A phenylalanine on a β-strand is the only aromatic residue in this binding site, which spans an N-terminal helix, several strands and nearby loops. The target is a DUF2577 domain-containing protein from Bacillota, possibly one domain of it.

Target sequence: MSSLLDLIKAAGTDAVNASNPVNILFGEILTVNPLSVKVDQRFTLPEDFLIVPEGVTNYEVDLQHTHQYTDNGSASNTSEALTSKIVIRSGLAPGDRVLMLKVQGGQRYVILDKVVTTL

The starting design is a helical minibinder of 89 residues: GISEKEAEKIIESDPELKEESKNFNGLKKIIMVFYAEKGEGVSPEEFKNRMVSRLKDAFKAIKKAGLPIPDFDEEKFKKALDKLIKKLQ

In silico complex, binder last:
């Protein structure tokens, strides 16, 4: 048991500052451009205090295309398919609930993931 | 899912979890996420995989930001999550 918590403690602890214990926190996205997060219903962090991993960013792909087909011996094209981008991963949006990790003595916070929870 | 008070009761009822919580403020929140995801149909194995991915992505992002990170032993973390999940089932 202690090995799980030791690993998480090590990840969130500044090597110089052992007095700031590891904090996993809940947050709520308030705005996204610029990004801001309300942490534990207590204080708001502006974008400069936030680290956003690729896994919680918006990622879309454009697969728009047509197909050629034959009708009565003549070539034709279908209407365009996939005219809207395909959303692989929808990023952060206002109202989203997130799990966060405090990194260095309270200066920076990383967003771990969106979570589906009633906080 | 479960409330913060319910998560506190789970920790208080297990001597090992109680000891860990003295120096780790995040244990309660990890437990709350476990039960919230369980309520959404997420298996314990899927919860474990999500936590591993969350930490791996976080460490990568912290490193890209120029901040120090400890060595991350993914297999030790998986085993530790297995032990936690056993206590919660």
């Amino acid at each position: 048991m202690s090995s799980l918590l030791d690993l998480i403690k090590a990840a969130g602890t500044d090597a110089v500052n052992a007095s700031n214990p590891v904090n996993i926190l809940f947050g709520e996205i308030l705005t996204v451009n610029p990004l801001s997060v309300k942490v534990d219903q207590r204080f708001t962090l502006p974008e400069d205090f936030l680290i956003v991993p690729e896994g919680v960013t918006n990622y879309e792909v454009d697969l728009q295309h047509t197909h050629q087909y034959t009708d009565n011996g003549s070539a034709s094209n279908t209407s365009e398919a996939l005219t809207s981008k395909i959303v692989i991963r929808s990023g952060l949006a206002p109202g989203d609930r997130v799990l966060m990790l405090k990194v260095q003595g309270g200066q920076r916070y990383v967003i771990l993931d969106k979570v589906v929870t009633t906080l | 899912g479960i409330s913060e008070k319910e998560a506190e009761k789970i920790i208080e009822s297990d001597p090992e979890l109680k000891e860990e919580s003295k120096n780790f403020n995040g244990l309660k929140k990890i437990i709350m996420v476990f039960y919230a995801e369980k309520g959404e149909g997420v298996s314990p194995e899927e919860f474990k995989n999500r936590m591993v991915s969350r930490l791996k992505d976080a460490f990568k992002a912290i490193k890209k930001a120029g901040l120090p990170i400890p060595d991350f032993d993914e297999e030790k973390f998986k085993k530790a999550l297995d032990k936690l999940i056993k206590k919660l089932q």

Every structure here is predicted, and each mutation's effect is deduced from the modelled interface, never measured. All mutations are in the binder, and the starting design is the first running best.

What does L17R/R54E/A58P/K76A do to the starting design? It is predicted to diminish binding greatly, leaving no reliable pose. In binder helix 4, Arg54 formed a salt bridge with target Asp113 and Ala58 lay against target Val110. Glutamate probably repels the aspartate, and proline may distort the helix.

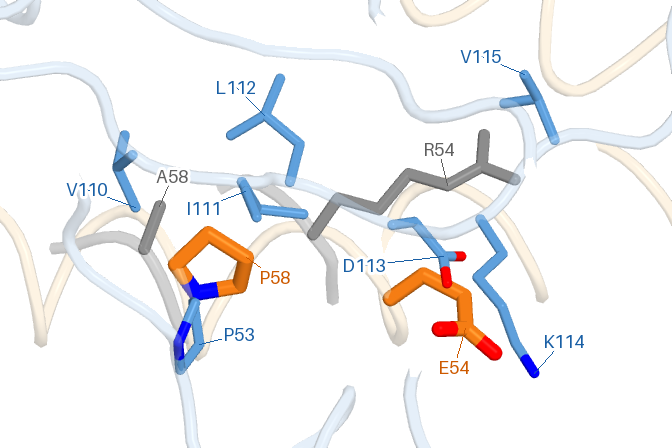
R54E and A58P near target Val110, Leu112 and Asp113, overlaid on the earlier pose, with old side chains gray, new ones orange and target residues blue. Only one of the repeated predictions is pictured each time, with dashes for its possible hydrogen bonds; the text follows the consensus of the predictions, so the two can differ.

How does L55F/L67Y/P70R/F77H fare? It is predicted to bind better and becomes the running best. Both leucines only grazed the target. Now Phe55 in helix 4 fits against target Ile8, Ile24 and Leu112, while Tyr67 in the following loop meets target Ile51, Val103 and Arg108. The larger rings plausibly fill empty space, outweighing Pro70's lost packing on target Ala10 and Ala11, though no mutation is tested alone.

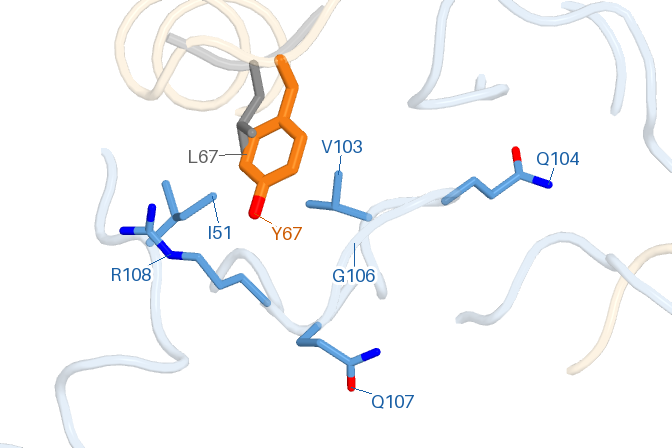
L67Y beside target Ile51, Val103 and Arg108.

What follows from E20A/F24T/D57E/L84M? The modelled interaction gets weaker and the binder shifts. Phe24, in the loop after helix 2, covered target Leu4, Leu5, Ile8, Val22 and Ile24, whereas the small threonine merely brushes Val22. Binder Ala20 also cannot make the glutamate's hydrogen bonds to the backbone of target Leu4 and Leu5.

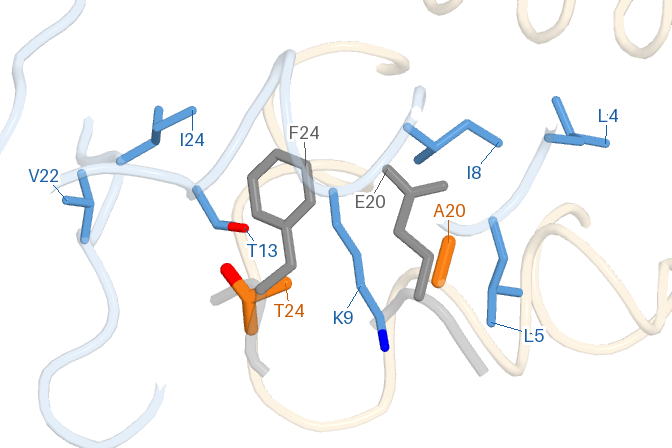
F24T and E20A with target Leu4, Leu5, Ile8 and Val22.

Where does R54K/R70P/K76I/H77S rank? It scores below the running best. Binder Lys54 keeps the salt bridge to target Asp113 but loses arginine's packing on target Leu112, so charge alone may not suffice. In helix 5, Ile76 gives up the lysine's contact with target Leu7.

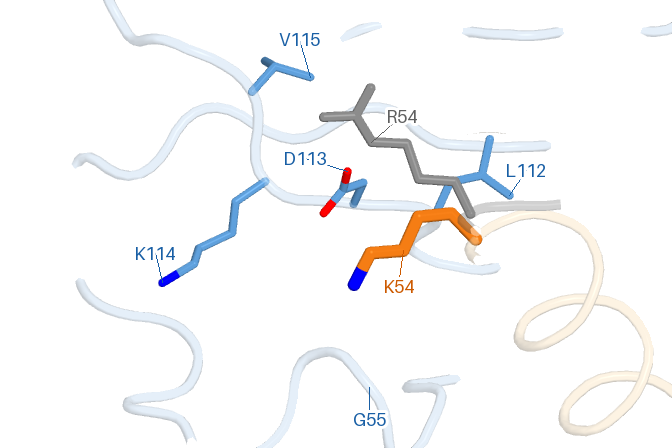
R54K next to target Leu112 and Asp113.

What is the effect of V33K/M51V/F59E/R70H? It is computed to be highly unfavorable, and the pose moves. In helix 3, Lys33 gains a salt bridge to target Asp113 but abandons valine's contact with target Phe26. In helix 4, Val51 misses target Leu99, which methionine reached, and Glu59 makes no lasting contact. A new ion pair apparently cannot repay the lost hydrophobic packing.

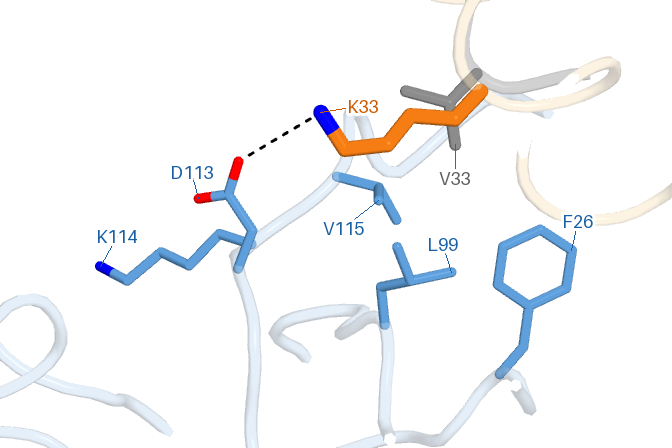
V33K among target Phe26, Leu99, Asp113 and Val115.

How does K29V/R54K/P68E/R70P compare? It is predicted to bind much worse. Lys29 in helix 3 laid its long chain across target Ile24, Leu25 and Phe26 and paired its charge with target Asp40. Valine retains Ile24 and Phe26 but cannot form the salt bridge. Binder Lys54 keeps both of arginine's partners this time, so its share of the loss is unclear.

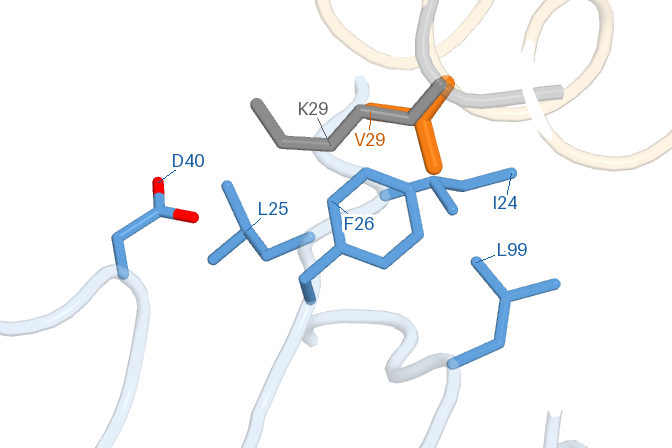
K29V with target Ile24, Leu25, Phe26 and Asp40.

What happens with I30V/M51H/F59L/L84I? It scores far below the running best, with no dependable pose. Binder Ile30 rested on target Ile24 and binder Met51 on target Leu99, while the other two positions hardly reached the target. These contacts do not explain so large a drop, which may involve the binder's own core.

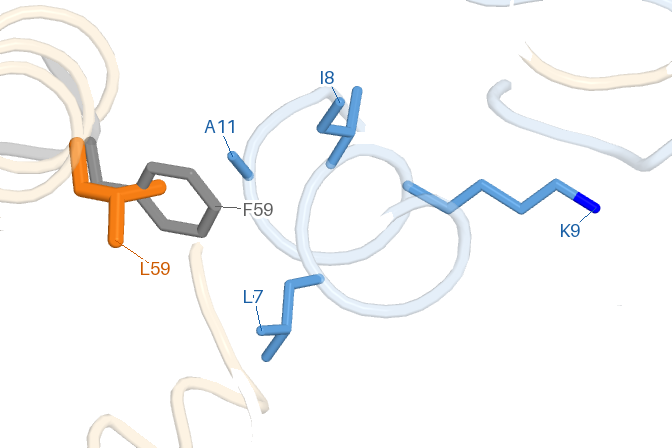
F59L near target Leu7, Ile8 and Ala11.

What does E40K/P68D/K76E/H77A bring? This round is predicted to boost binding and gives the new running best. In helix 5, Glu76 trades lysine's packing on target Leu7 for a hydrogen bond to target Ser2, and Ala77 still touches Leu7. Binder Phe55 now reaches Leu7 too, while leaving target Ile24, and binder Ile30 gains target Leu4. The smaller alanine may let the target's helix settle closer. Binder Lys40 and Asp68 stay at the margins.

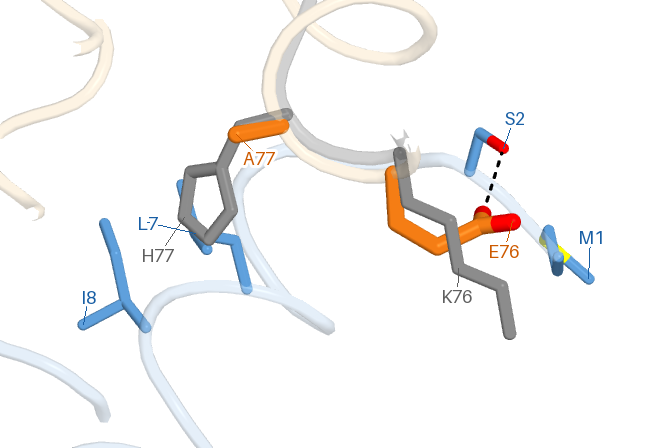
H77A and K76E beside target Ser2 and Leu7.

How does M32Q/Y67L/E76L/K79E perform? The modelled interaction gets much weaker. Binder Tyr67 lay against target Val103, Gly106 and Arg108 and hydrogen-bonded to that arginine. Leucine, lacking ring and hydroxyl, meets only target Gln104. Binder Leu76 loses the bond to target Ser2, although Gln32 in helix 3 still contacts target Phe26.

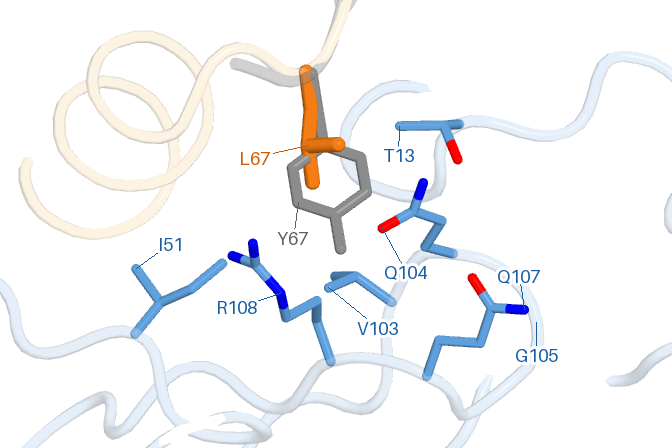
Y67L with target Val103, Gln104 and Arg108.

What comes of N25D/I30P/E76I/L81M? It is computed to be strongly unfavorable. The binder's loop residue Asn25 made backbone hydrogen bonds with target Val22 and Ile24 and also bonded to target Asn23. Aspartate holds none of these. Proline probably disturbs neighboring helix 3, and both Pro30 and Met81 in the binder lose hold of target Leu4.

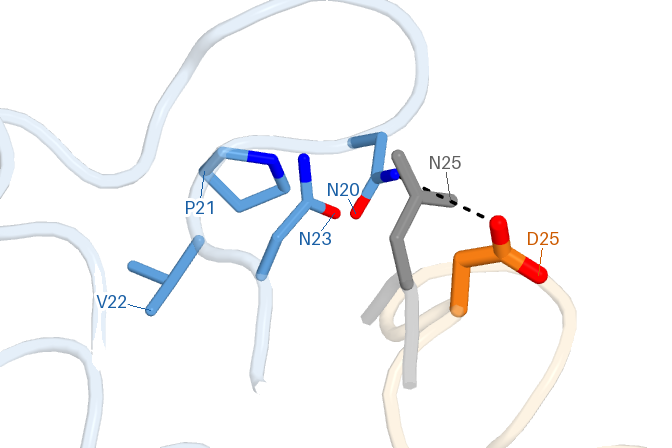
N25D near target Pro21, Val22 and Asn23.

What does F59L/F72W/L81K/K83R do? It is predicted to diminish binding sharply, with the binder repositioned. Its Phe59, Phe72 and Leu81 together covered target Leu4, Leu7, Ala10 and Ala11. Now Leu59 loses contact, the loop's Trp72 lies by target Gln104 and Gly105, and Lys81 moves to target Gly12. A charge at position 81 probably suits the leucine-rich target helix poorly.

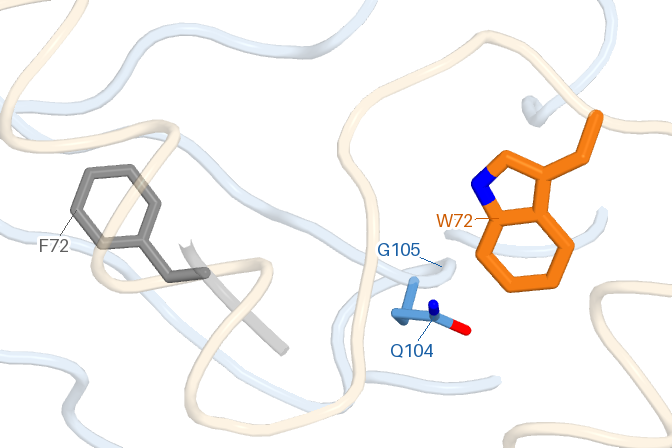
F72W beside target Gln104 and Gly105, with the old binder overlaid on the new pose.

Where does K22L/K40V/L81H/K83Y land? It scores far below the running best, in an altered pose. In helix 5, Leu81 touched target Leu4 and Lys83 hydrogen-bonded to the backbone of target Ser2, and neither replacement keeps a stable contact. Since the other two positions were peripheral, the lost grip on the target's N-terminus is the likelier cause.

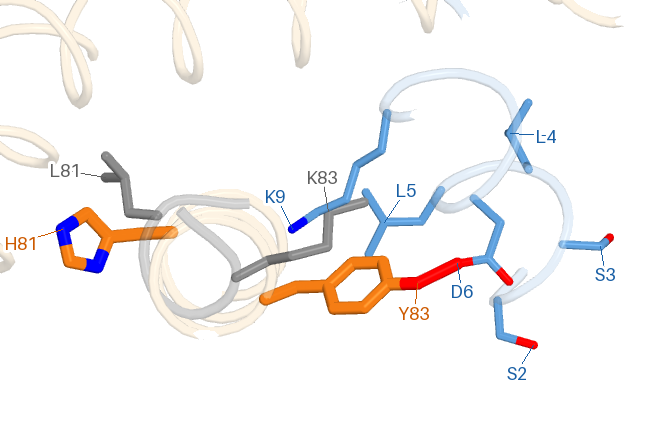
K83Y and L81H with target Ser2 and Leu4.

How does E20W/V33A/R70P/E76I turn out? It is predicted to bind far worse. Trp20 in helix 2 touches target Leu4 but loses glutamate's backbone hydrogen bonds there and at Leu5. Binder Ala33 falls short of target Phe26. Binder Pro70, which has no amide hydrogen, forfeits the backbone bond to target Ala10.

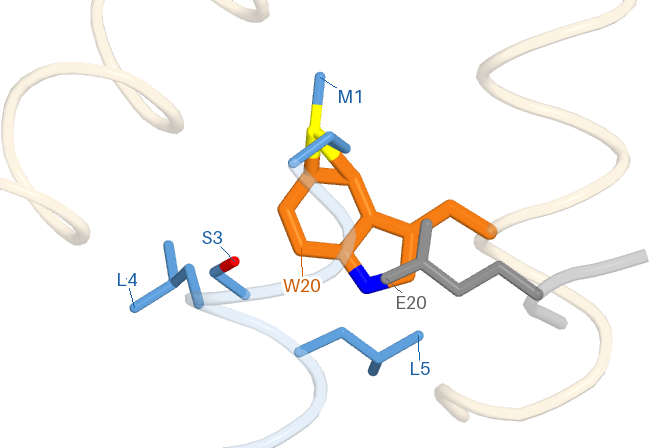
E20W next to target Leu4 and Leu5.

What results from N23D/K29R/F55L/D57K? The modelled interaction gets considerably weaker. Binder Arg29 preserves lysine's contacts and adds a hydrogen bond to the backbone of target Ile24, so the trouble probably lies elsewhere. Binder Leu55 only skims target Leu7 and Ile8 and misses Leu112. In helix 2, Asp23 lacks the amide that likely donated asparagine's bond to the backbone of target Ala18.

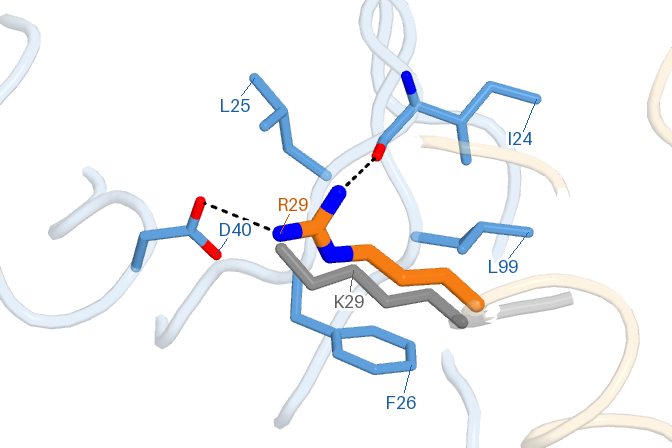
K29R with target Ile24, Phe26 and Asp40.

How does L27K/R54D/E76A/K83R rank? It scores far below the running best and yields no trustworthy pose. Binder Asp54 would face target Asp113 with like charge, echoing the earlier glutamate. Binder Ala76 also removes the carboxylate that bonded to target Ser2, so the blame may be shared.

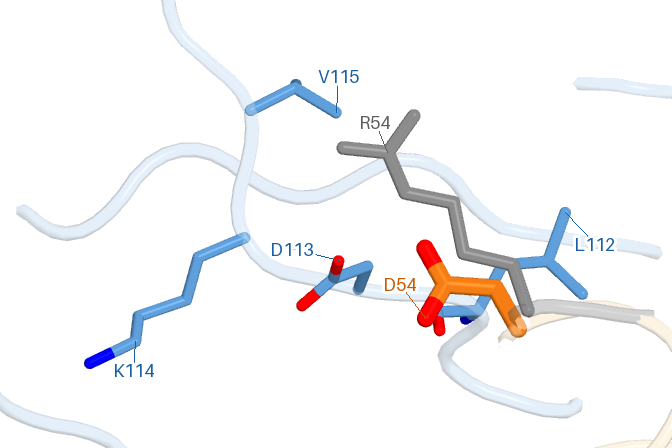
R54D near target Leu112 and Asp113, overlaid on the earlier pose.

What about F55S/F59L/D68E/E76K? It is computed to be very unfavorable. In helix 4, Ser55 keeps target Leu7 but loses Ile8 and Leu112, while Leu59 keeps target Ala10 and Ala11 but loses Leu7. Binder Lys76 swaps the bond to target Ser2 for a salt bridge with target Asp6, which seemingly cannot offset removing both rings.

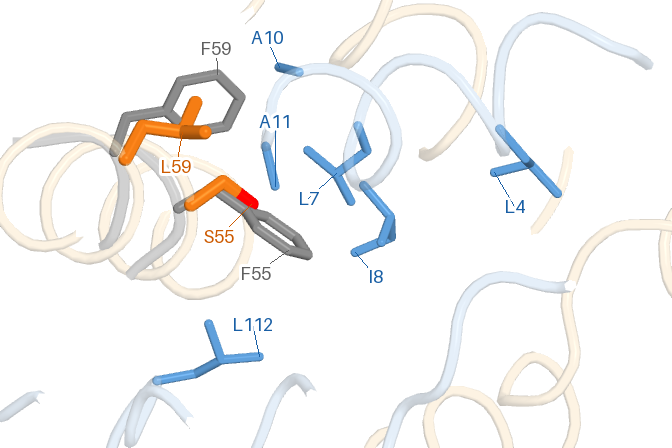
F59L and F55S among target Leu7, Ile8, Ala11 and Leu112.

What does E37A/Y67W/I69V/R70L change? It is predicted to diminish binding substantially. In the loop after helix 4, Trp67 still meets target Gly106 and Arg108 but loses tyrosine's hydrogen bond and its contact with target Val103. Binder Val69 no longer reaches target Gly12, while Leu70 retains the backbone bond to target Ala10. A larger ring appears to be no substitute for tyrosine's fit.

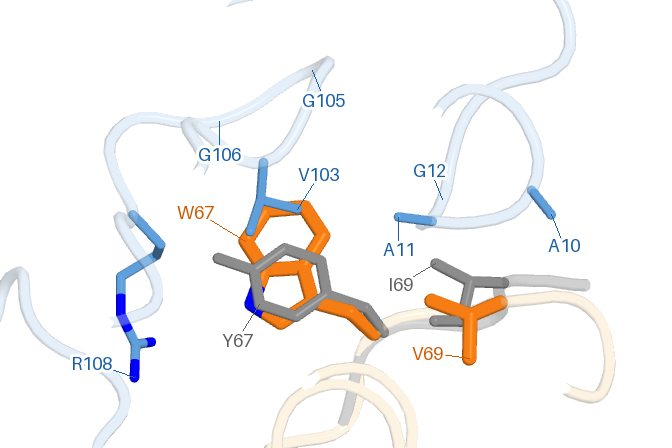
Y67W and I69V with target Ala11, Gly12, Val103 and Arg108.

The best design overall combines the mutations of rounds 2 and 8. It has a confidently modelled interface and is predicted to bind far better than the start.

Final sequence: GISEKEAEKIIESDPELKEESKNFNGLKKIIMVFYAEKGKGVSPEEFKNRMVSRFKDAFKAIKKAGYDIRDFDEEEAKKALDKLIKKLQ

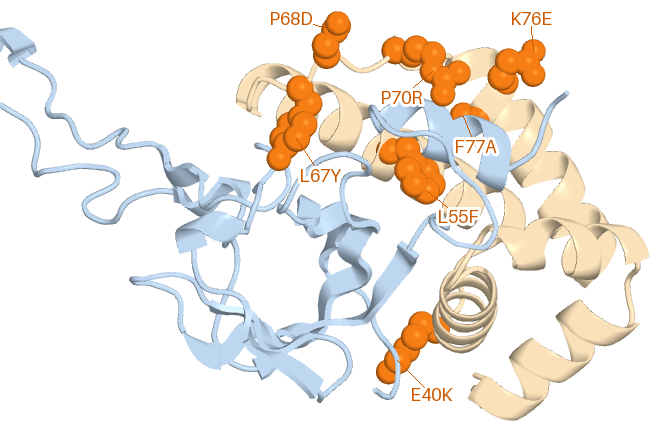
The final complex, with the target pale blue, the binder pale orange and side chains that differ from the start as orange spheres.

Because mutations came in groups, each position's role is an inference. The predictions favor hydrophobic cover for the target's N-terminal helix, from Leu4 to Ala11: binder phenylalanines at 24, 55, 59 and 72, with Ile30, Leu81 and a small Ala77. Binder Met32 and Val33 cover target Phe26, and Tyr67 offers both packing and a hydrogen bond at target Arg108.

Around that core, they favor a long positive side chain at binder position 29 for target Asp40, and arginine at 54 for target Asp113. Binder Glu20, Glu76 and Lys83 hydrogen-bond to the target's N-terminus, while binder Asn23 and Asn25 hold the stretch from target Ala18 to Ile24. They disfavor acids facing target Asp113, prolines within the binder's helices, smaller replacements for the interface rings, and new charges gained at the expense of hydrophobic contact.